# Antibody Fv variants against RaiA

The target is ribosome-associated translation inhibitor RaiA, from candidate phyla bacteria: MQINLKTTNIQITPQTRDYAERKVNSLEKFILGMDESVQAWVELEKTTNHHQKGDIYRAEIQIRIPHYNRGARAEATHESLNEAIDDAHDEMKIELEKIKDKKISLARRGARLFKKFIPFLK

The starting Fv, with heavy (HC) and light (LC) chains each numbered sequentially: VH: EVQLVQSGAEVKKPGSSVKVSCKASGGTLNNSEVSWVRQAPGQGLEWMGGIIPNLGITNYAQKFQGRVTITADESTSTAYMELSSLRSEDTAVYYCARNGTLGNNEVSWGQGTLVTVSS VL: NFMLTQPHSVSESPGKTVTISCTRSSGRNKFFSVYWYQQRPGSAPTTVIYRGNNRPSGVPDRFSGSIDSSSNSASLTISGLKTEDEADYYCQSSTKGGDYWVFGGGTKLTVL

Predicted structure:
């Protein structure tokens, strides 16, 4: 999957970048009709400055699926950047599964409606 | 920068529908979430739903599910909110709010549209 | 799903500092990103803080936001209070995944 990663108010290590990209790439199996046109956009942000209680991190993932003219978005915050990445990944999995389930459900409804009209075509 | 300009005030009868527009001036709705928020007289802000046109995503507050329809026309940079089966308790100022995605985020607000439902 | 609780009103003298709280109802939801809106009487809301501590262009640096995830709370702090700061202030956050918005009940700030 083509991944476009942006950071805001934070410098990340190569290890953290690799972790984020591995987590996003693991989402490919939840994308119905996965192909080379699918792209991911990732933002990793430190949302706090000069806080006495430590920092809060945000991760946002968008996945665009051009052949469905559809996409998904998920975000999460956490006191740990890696946990924010994990939480955003888990939310994105849920969103991708919703897209897949909706397409299967619409196909089933179309088949039922067609069966309803076949007796009258005689 | 980007200004949201809403359609004018409306007076409606119970049982009818209203459609409010929200046009982005000086920009586009690309890579944006547009939310609709209402405020009844003397009350707080209440989220109705939102749309992310680029991703084909629409979400509605459960309270309005089945009565509200939110759409967008990217060619005119305009979002719409339609509320059907109006009641007197739907009398409120209706706001649109734009939120950019992927960290380019500040919320811009439209000027508000007063919808009065008189019995 | 959750609720956001704000004090109904706060007051303070010009030049002083006020803090407005926003407490998320019970739960262990780690997703907590808070926006703050100012609404003067008869006007549309405007954004003074987004995503915790970010200020939009044109908002003075005497406005600041903070988040305490361990207590499920956020605060808006306004230092050097001015009479034009007298307004209603709303906090807002999103449900897990960012799908739905939740507003606090609002806080009336009086500057005397």
């Amino acid at each position: 999957m083509q991944i476009n990663l942006k950071t805001t108010n934070i410098q990340i290590t190569p290890q953290t970048r690799d972790y984020a990209e591995r987590k996003v790439n693991s989402l490919e199996k939840f994308i119905l009709g996965m192909d080379e046109s699918v792209q991911a956009w990732v933002e990793l942000e430190k949302t706090t400055n000069h806080h006495q209680k430590g920092d809060i991190y945000r991760a946002e993932i968008q996945i665009r699926i051009p052949h469905y003219n559809r996409g998904a978005r998920a975000e999460a915050t956490h006191e740990s950047l890696n946990e924010a990445i994990d939480d955003a990944h888990d939310e994105m999995k849920i969103e991708l599964e919703k897209i897949k389930d909706k397409k299967i459900s619409l196909a089933r409804r179309g088949a039922r409606l067609f069966k309803k009209f076949i007796p009258f075509l005689k | 920068e980007v200004q949201l300009v809403q359609s004018g005030a409306e007076v409606k009868k119970p049982g009818s529908s209203v459609k409010v527009s929200c046009k982005a001036s000086g920009g586009t709705l690309n890579n944006s979430e547009v939310s609709w928020v209402r405020q009844a007289p003397g009350q707080g802000l209440e989220w109705m739903g939102g749309i992310i046109p680029n991703l084909g995503i629409t979400n509605y507050a459960q309270k309005f599910q089945g009565r509200v329809t939110i759409t967008a026309d990217e060619s005119t940079s305009t979002a719409y909110m339609e509320l059907s089966s109006l009641r007197s308790e739907d009398t409120a100022v209706y706001y649109c709010a734009r939120n950019g995605t992927l960290g380019n985020n500040e919320v811009s607000w439209g000027q508000g549209t007063l919808v009065t439902v008189s019995s | 799903n959750f609720m956001l609780t704000q004090p109904h009103s706060v007051s303070e003298s010009p030049g002083k500092t006020v803090t407005i709280s926003c407490t998320r109802s019970s739960g262990r939801n780690k997703f907590f990103s808070v926006y703050w809106y100012q609404q003067r009487p008869g006007s549309a809301p405007t954004t003074v803080i987004y995503r915790g501590n970010n200020r939009p262009s044109g908002v003075p640096d005497r406005f600041s936001g903070s988040i305490d995830s361990s207590s499920n709370s956020a605060s808006l702090t306004i230092s050097g209070l001015k009479t034009e700061d007298e307004a209603d202030y709303y906090c807002q956050s999103s449900t897990k995944g960012g799908d739905y918005w939740v507003f606090g009940g609002g806080t009336k700030l009086t500057v005397l």

All structures and outcomes here are a model's predictions, and none has been checked by experiment.

1. What does HC G103->Q do in CDR-H3? The variant ranks worse, and the starting design stays the parent. The glycine backbone hydrogen-bonds to target E43, whereas glutamine finds no lasting partner. Neighboring HC L102 loses its backbone hydrogen bond to target E60. New packing of HC L102 against target E43 and a salt bridge from HC E33 to target R73 apparently do not compensate.

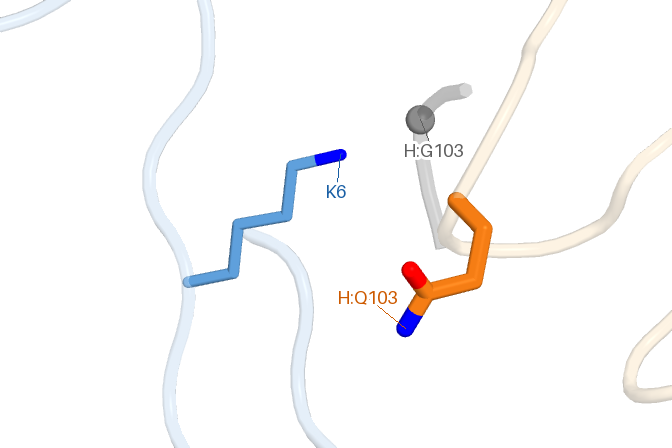
HC G103->Q near target K6, with the parent overlaid on the new pose, the old side chain in gray, the new in orange and target residues in blue. Dashes in these pictures mark polar contacts in a single prediction; some don't hold up in repeat predictions, and the text doesn't count them.

2. How does HC G56->A, in CDR-H2, fare? Predicted affinity is higher, and this variant becomes the parent. Glycine only grazes target R70, while alanine rests against it, probably because the added methyl fills a small gap. Hydrogen bonds also form from LC N53, N54 and G98 to target T47, E45 and R73, respectively, although LC F31 stops packing against target T77.

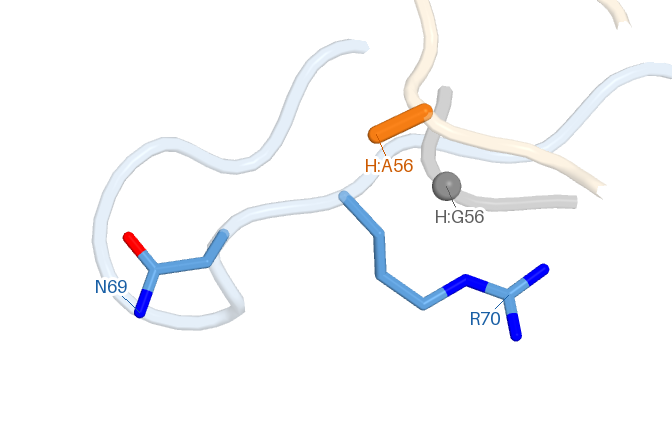
HC G56->A beside target N69 and R70.

3. What follows from HC L102->R in CDR-H3, LC F31->G and F32->H in CDR-L1, and LC N53->S in CDR-L2? The modelled interaction gets much weaker. HC L102 lies against target W41, E60 and Q62, but in the shifted pose arginine merely brushes target K6 and E43. LC position 31 loses its packing with target A76, and LC positions 32 and 53 lose backbone hydrogen bonds to target T77 and T47. With losses on both chains, no single mutation can be blamed.

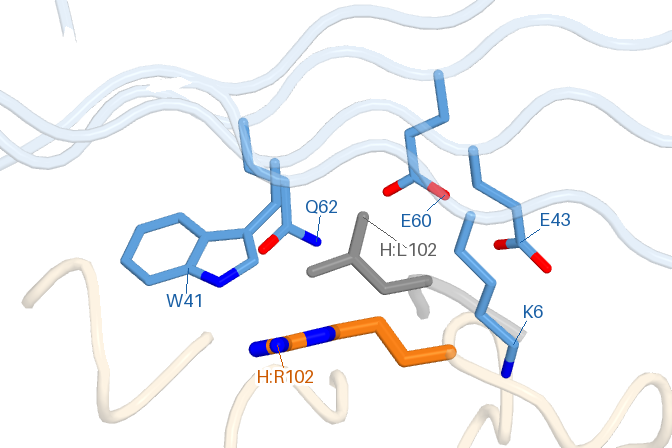
HC L102->R with target K6, W41, E43, E60 and Q62.

4. Where does a variant rank with HC L55->N and I57->N in CDR-H2, plus HC T101->Y and G103->Y in CDR-H3? It ranks far worse than the parent. HC L55 and I57 together cover target Q62, R64, G71 and A72. The variant docks differently: its asparagines hydrogen-bond to target R22, N25 and E28, HC Y101 meets target L32 and K100, and HC Y103 has no stable contact. These new contacts seem a poor substitute for the original site.

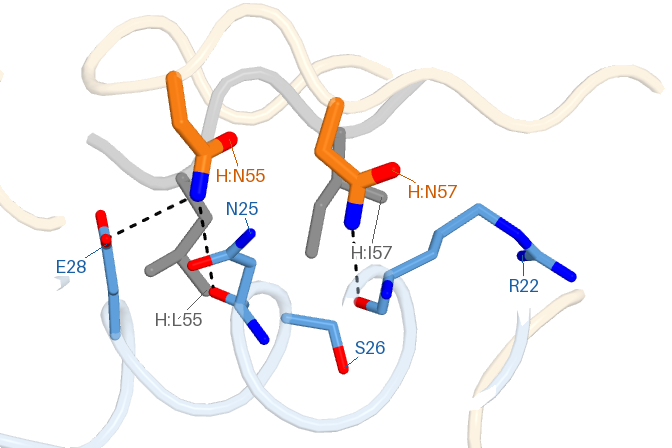
HC L55->N and I57->N near target R22, N25, S26 and E28, with the parent overlaid on the new pose.

5. Does LC K30->N, in CDR-L1, help or hurt? By the model, the variant is much less likely to bind. The parent's lysine lies against target D87 and forms a salt bridge with it. Asparagine is shorter and uncharged, so it cannot keep that bridge, which may be why the model finds no reliable placement for the Fv.

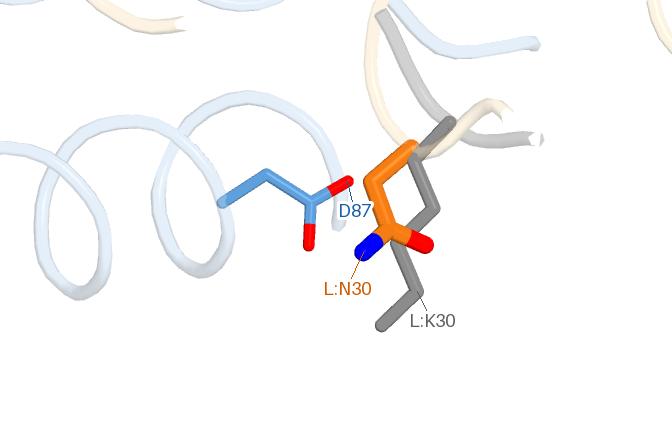
LC K30->N near target D87, drawn in the parent's pose.

6. What is the effect of HC E33->D in CDR-H1? Predicted affinity is far lower. The glutamate makes only glancing contact with target R73, and aspartate keeps the charge on a side chain one carbon shorter. Even so, the docking becomes uncertain. The contacts do not explain a loss this large.

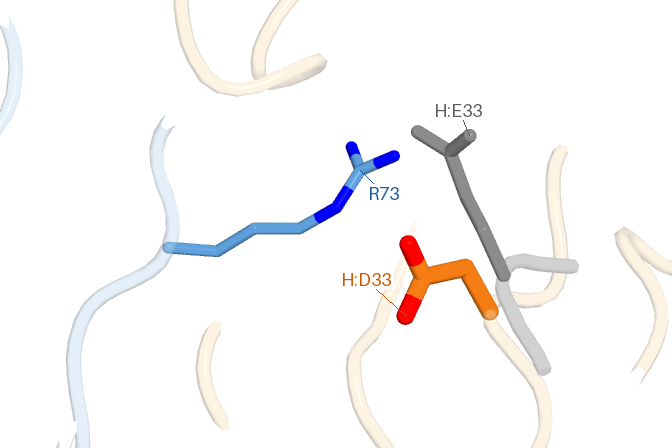
HC E33->D near target R73, drawn in the parent's pose.

7. What happens when CDR-H2 takes HC I52->P, N54->H, L55->K and A56->R together? The variant ranks far worse, with no dependable pose. In the parent, HC I52 leans on target R73, HC L55 on target Q62, R64 and G71, and HC A56 on target R70, while HC N54 skims target R64. Added positive charges could be repelled by these arginines, and proline could distort the loop, but the effects cannot be separated.

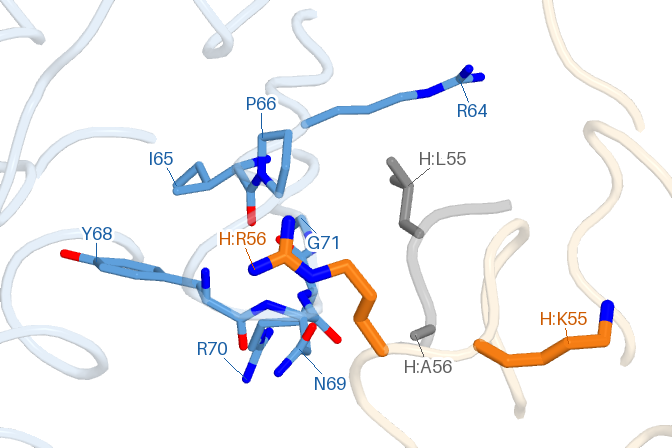
HC L55->K and A56->R near target R64, R70 and G71, drawn in the parent's pose.

8. How do HC L55->H in CDR-H2, HC T101->D in CDR-H3, and LC K96->Y and G97->Y in CDR-L3 perform together? The modelled interaction gets far weaker, and no clear binding mode emerges. Besides replacing the packed leucine, the set alters HC T101, which hydrogen-bonds to target Q62, and removes the charge that pairs LC K96 with target E91. LC G97 lightly touches target R73, A74, E75 and E91, so tyrosine may crowd that spot. Any of these could contribute.

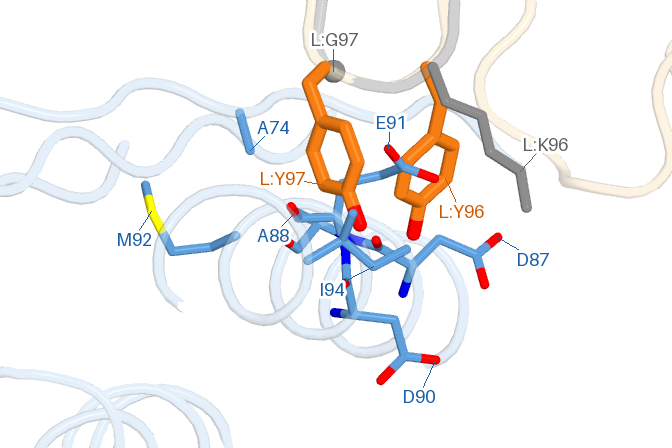
LC K96->Y and G97->Y near target A74, D87 and E91, drawn in the parent's pose.

9. What about HC L55->D alone in CDR-H2? The model makes binding much less likely and cannot place the Fv with confidence. Leucine fits against target Q62, R64 and G71, and its backbone hydrogen-bonds to that of target G71. Aspartate might seem a natural partner for the nearby arginine, but the result suggests that nonpolar packing matters more here than complementary charge.

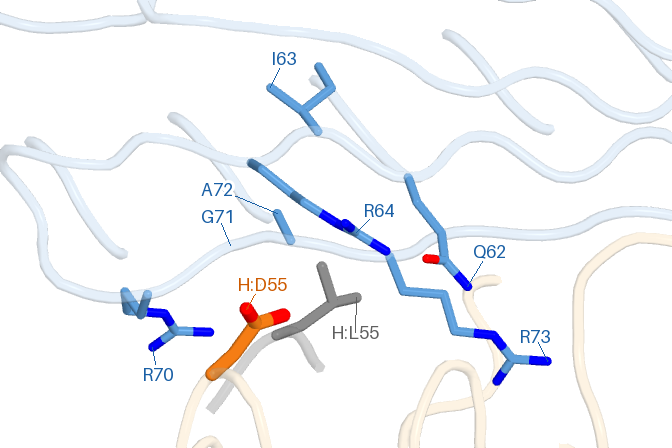
HC L55->D among target Q62, R64, G71 and A72, drawn in the parent's pose.

10. How does the design respond to HC N54->P in the same loop? It ranks far worse, and its placement is unresolved. Asparagine only just reaches target R64, so little direct contact is at stake. Proline restricts the backbone and lacks an amide hydrogen, so it may disturb the turn that presents HC L55 and A56.

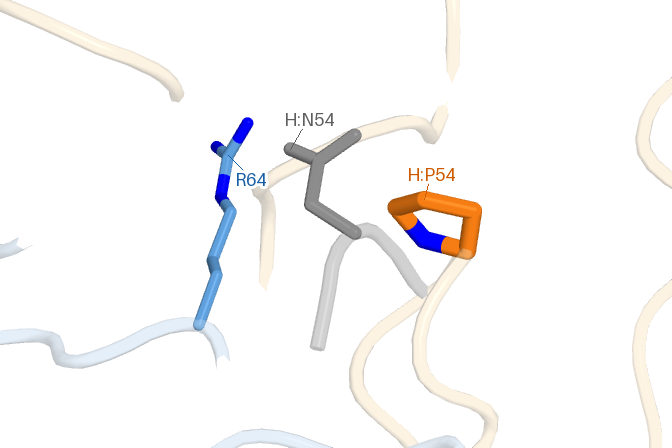
HC N54->P near target R64, drawn in the parent's pose.

11. What comes of HC I52->D in CDR-H2, HC L102->I and G103->A in CDR-H3, and LC S33->R in CDR-L1? Predicted affinity is much lower, without a trustworthy pose. The set changes the residues that pack against target R73 (HC I52), cover target W41, E60 and Q62 (HC L102), and bond to target E43 (HC G103). LC S33 has only faint contact with target R58, E75 and T77, where arginine may be too bulky. Which mutation matters most is unknown.

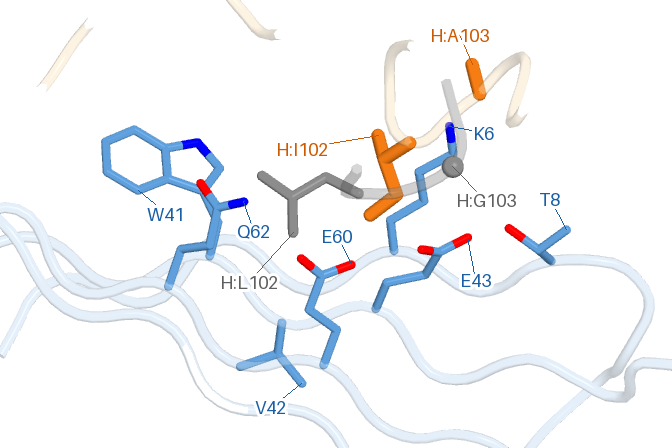
HC L102->I and G103->A near target W41, E43, E60 and Q62, drawn in the parent's pose.

12. Which way does HC G103->R, in CDR-H3, move the prediction? The modelled interaction gets much weaker. The backbone hydrogen bond to target E43 disappears, and arginine sits near the likewise positive target K6. As the pose shifts, HC L102 and LC G98 lose backbone hydrogen bonds to target E60 and R73, though LC F31 and S66 gain packing with target E75 and H51. Since neutral glutamine also ranks worse here, glycine's size or flexibility probably matters, with repulsion an added cost.

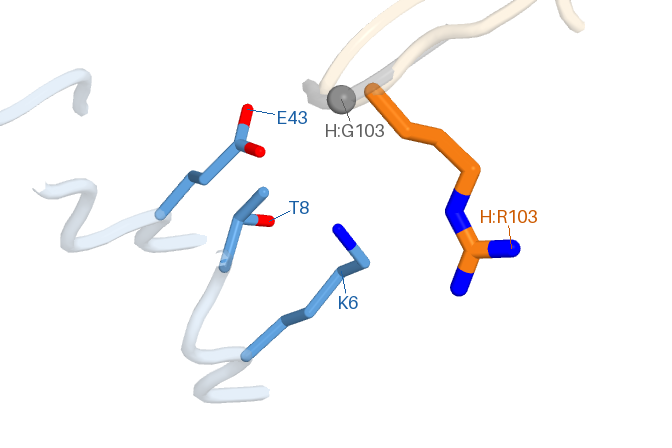
HC G103->R with target K6, T8 and E43.

13. What results from HC N54->I in CDR-H2, HC L102->W and N105->R in CDR-H3, and LC N53->S in CDR-L2? The variant is more likely to bind, by the model, and becomes the parent. In a shifted pose, HC I54 packs against target W41 and R64, where asparagine only grazed the latter. HC W102 keeps leucine's contact with target W41 but trades target E60 and Q62 for N4, L5 and K6. HC position 105, previously unengaged, gains a salt bridge to target E43, despite lying near positive target K6 and R58. LC S53 still meets target T48 but lacks the backbone bond to target T47. Elsewhere, LC F31 gains packing with target T47, R58 and T77, while HC T101 and G103 lose their bonds to target Q62 and E43. Broader nonpolar contact and the new salt bridge plausibly outweigh the losses, though no mutation can be credited alone.

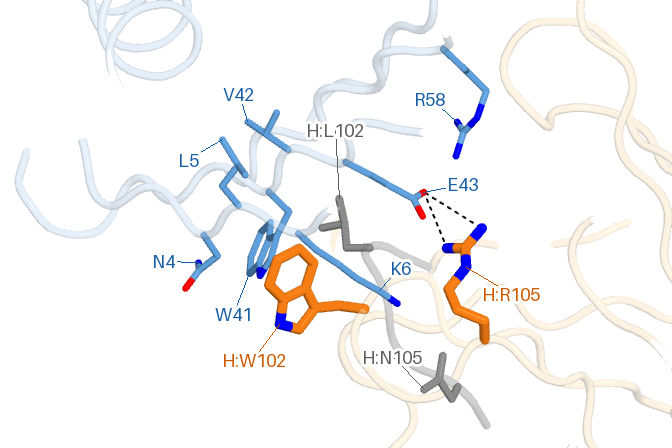
HC L102->W and N105->R near target N4, K6, W41, E43 and R58, with the earlier binder overlaid on the new pose.

14. How does LC K96->L, in CDR-L3, compare with this parent? It ranks worse and is not kept. In this pose the lysine hardly reaches target E75, whereas leucine packs against it. However, HC L55 and I57 lose their packing with target R64 and A72, so the local gain appears to come at the expense of CDR-H2.

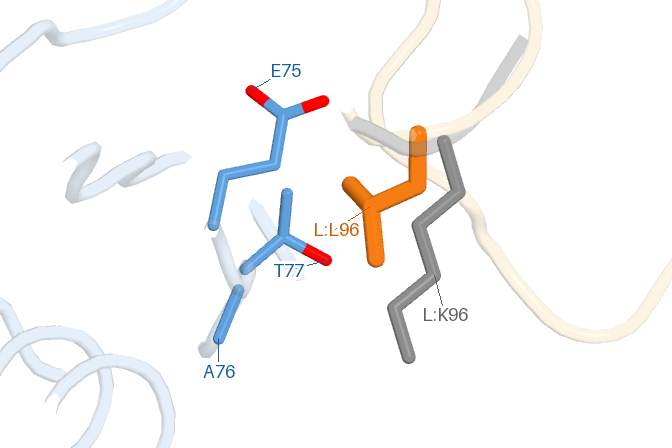
LC K96->L beside target E75, A76 and T77.

The best design is variant 13, which carries HC N54->I, G56->A, L102->W and N105->R, plus LC N53->S. It ranks better than the start, and its predicted interface is moderately confident.

Its sequence: VH: EVQLVQSGAEVKKPGSSVKVSCKASGGTLNNSEVSWVRQAPGQGLEWMGGIIPILAITNYAQKFQGRVTITADESTSTAYMELSSLRSEDTAVYYCARNGTWGNREVSWGQGTLVTVSS VL: NFMLTQPHSVSESPGKTVTISCTRSSGRNKFFSVYWYQQRPGSAPTTVIYRGSNRPSGVPDRFSGSIDSSSNSASLTISGLKTEDEADYYCQSSTKGGDYWVFGGGTKLTVL

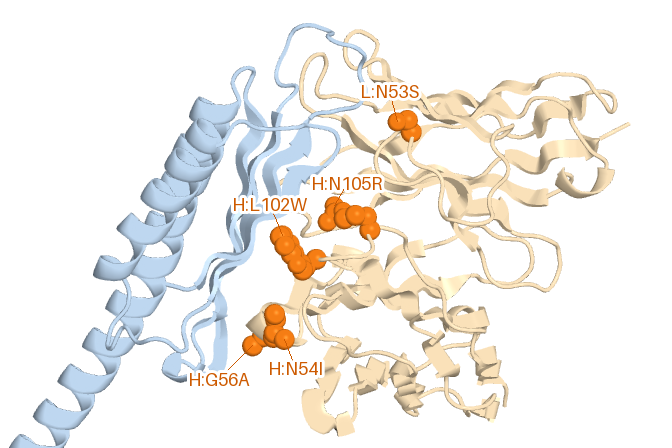
The whole final complex, with the target pale blue, the binder pale orange and side chains that differ from the start as orange spheres.

The predictions favor a nonpolar CDR-H2, with HC I52, I54, L55, A56 and I57 covering target W41, Q62, R64 and R70 through R73. Single mutations support leucine at HC 55 and alanine at HC 56. In CDR-H3 they favor glycine at HC 103, whose backbone now bonds to target K6. A large aromatic at HC 102 beside target W41 and a positive side chain at HC 105 facing target E43 are supported only as part of a group. On the light chain, the favored design has a lysine at LC 30, now paired with target D55, an aromatic at LC 31 against the patch around target T47 and R58, and an arginine at LC 51 paired with target E45.

The predictions argue against aspartate at HC 55, proline at HC 54, long side chains at HC 103, shortening HC E33, and the lysine replacements LC K30->N and K96->L. New contacts alone are no sign of higher predicted affinity, and must be weighed against the packing and backbone hydrogen bonds they displace.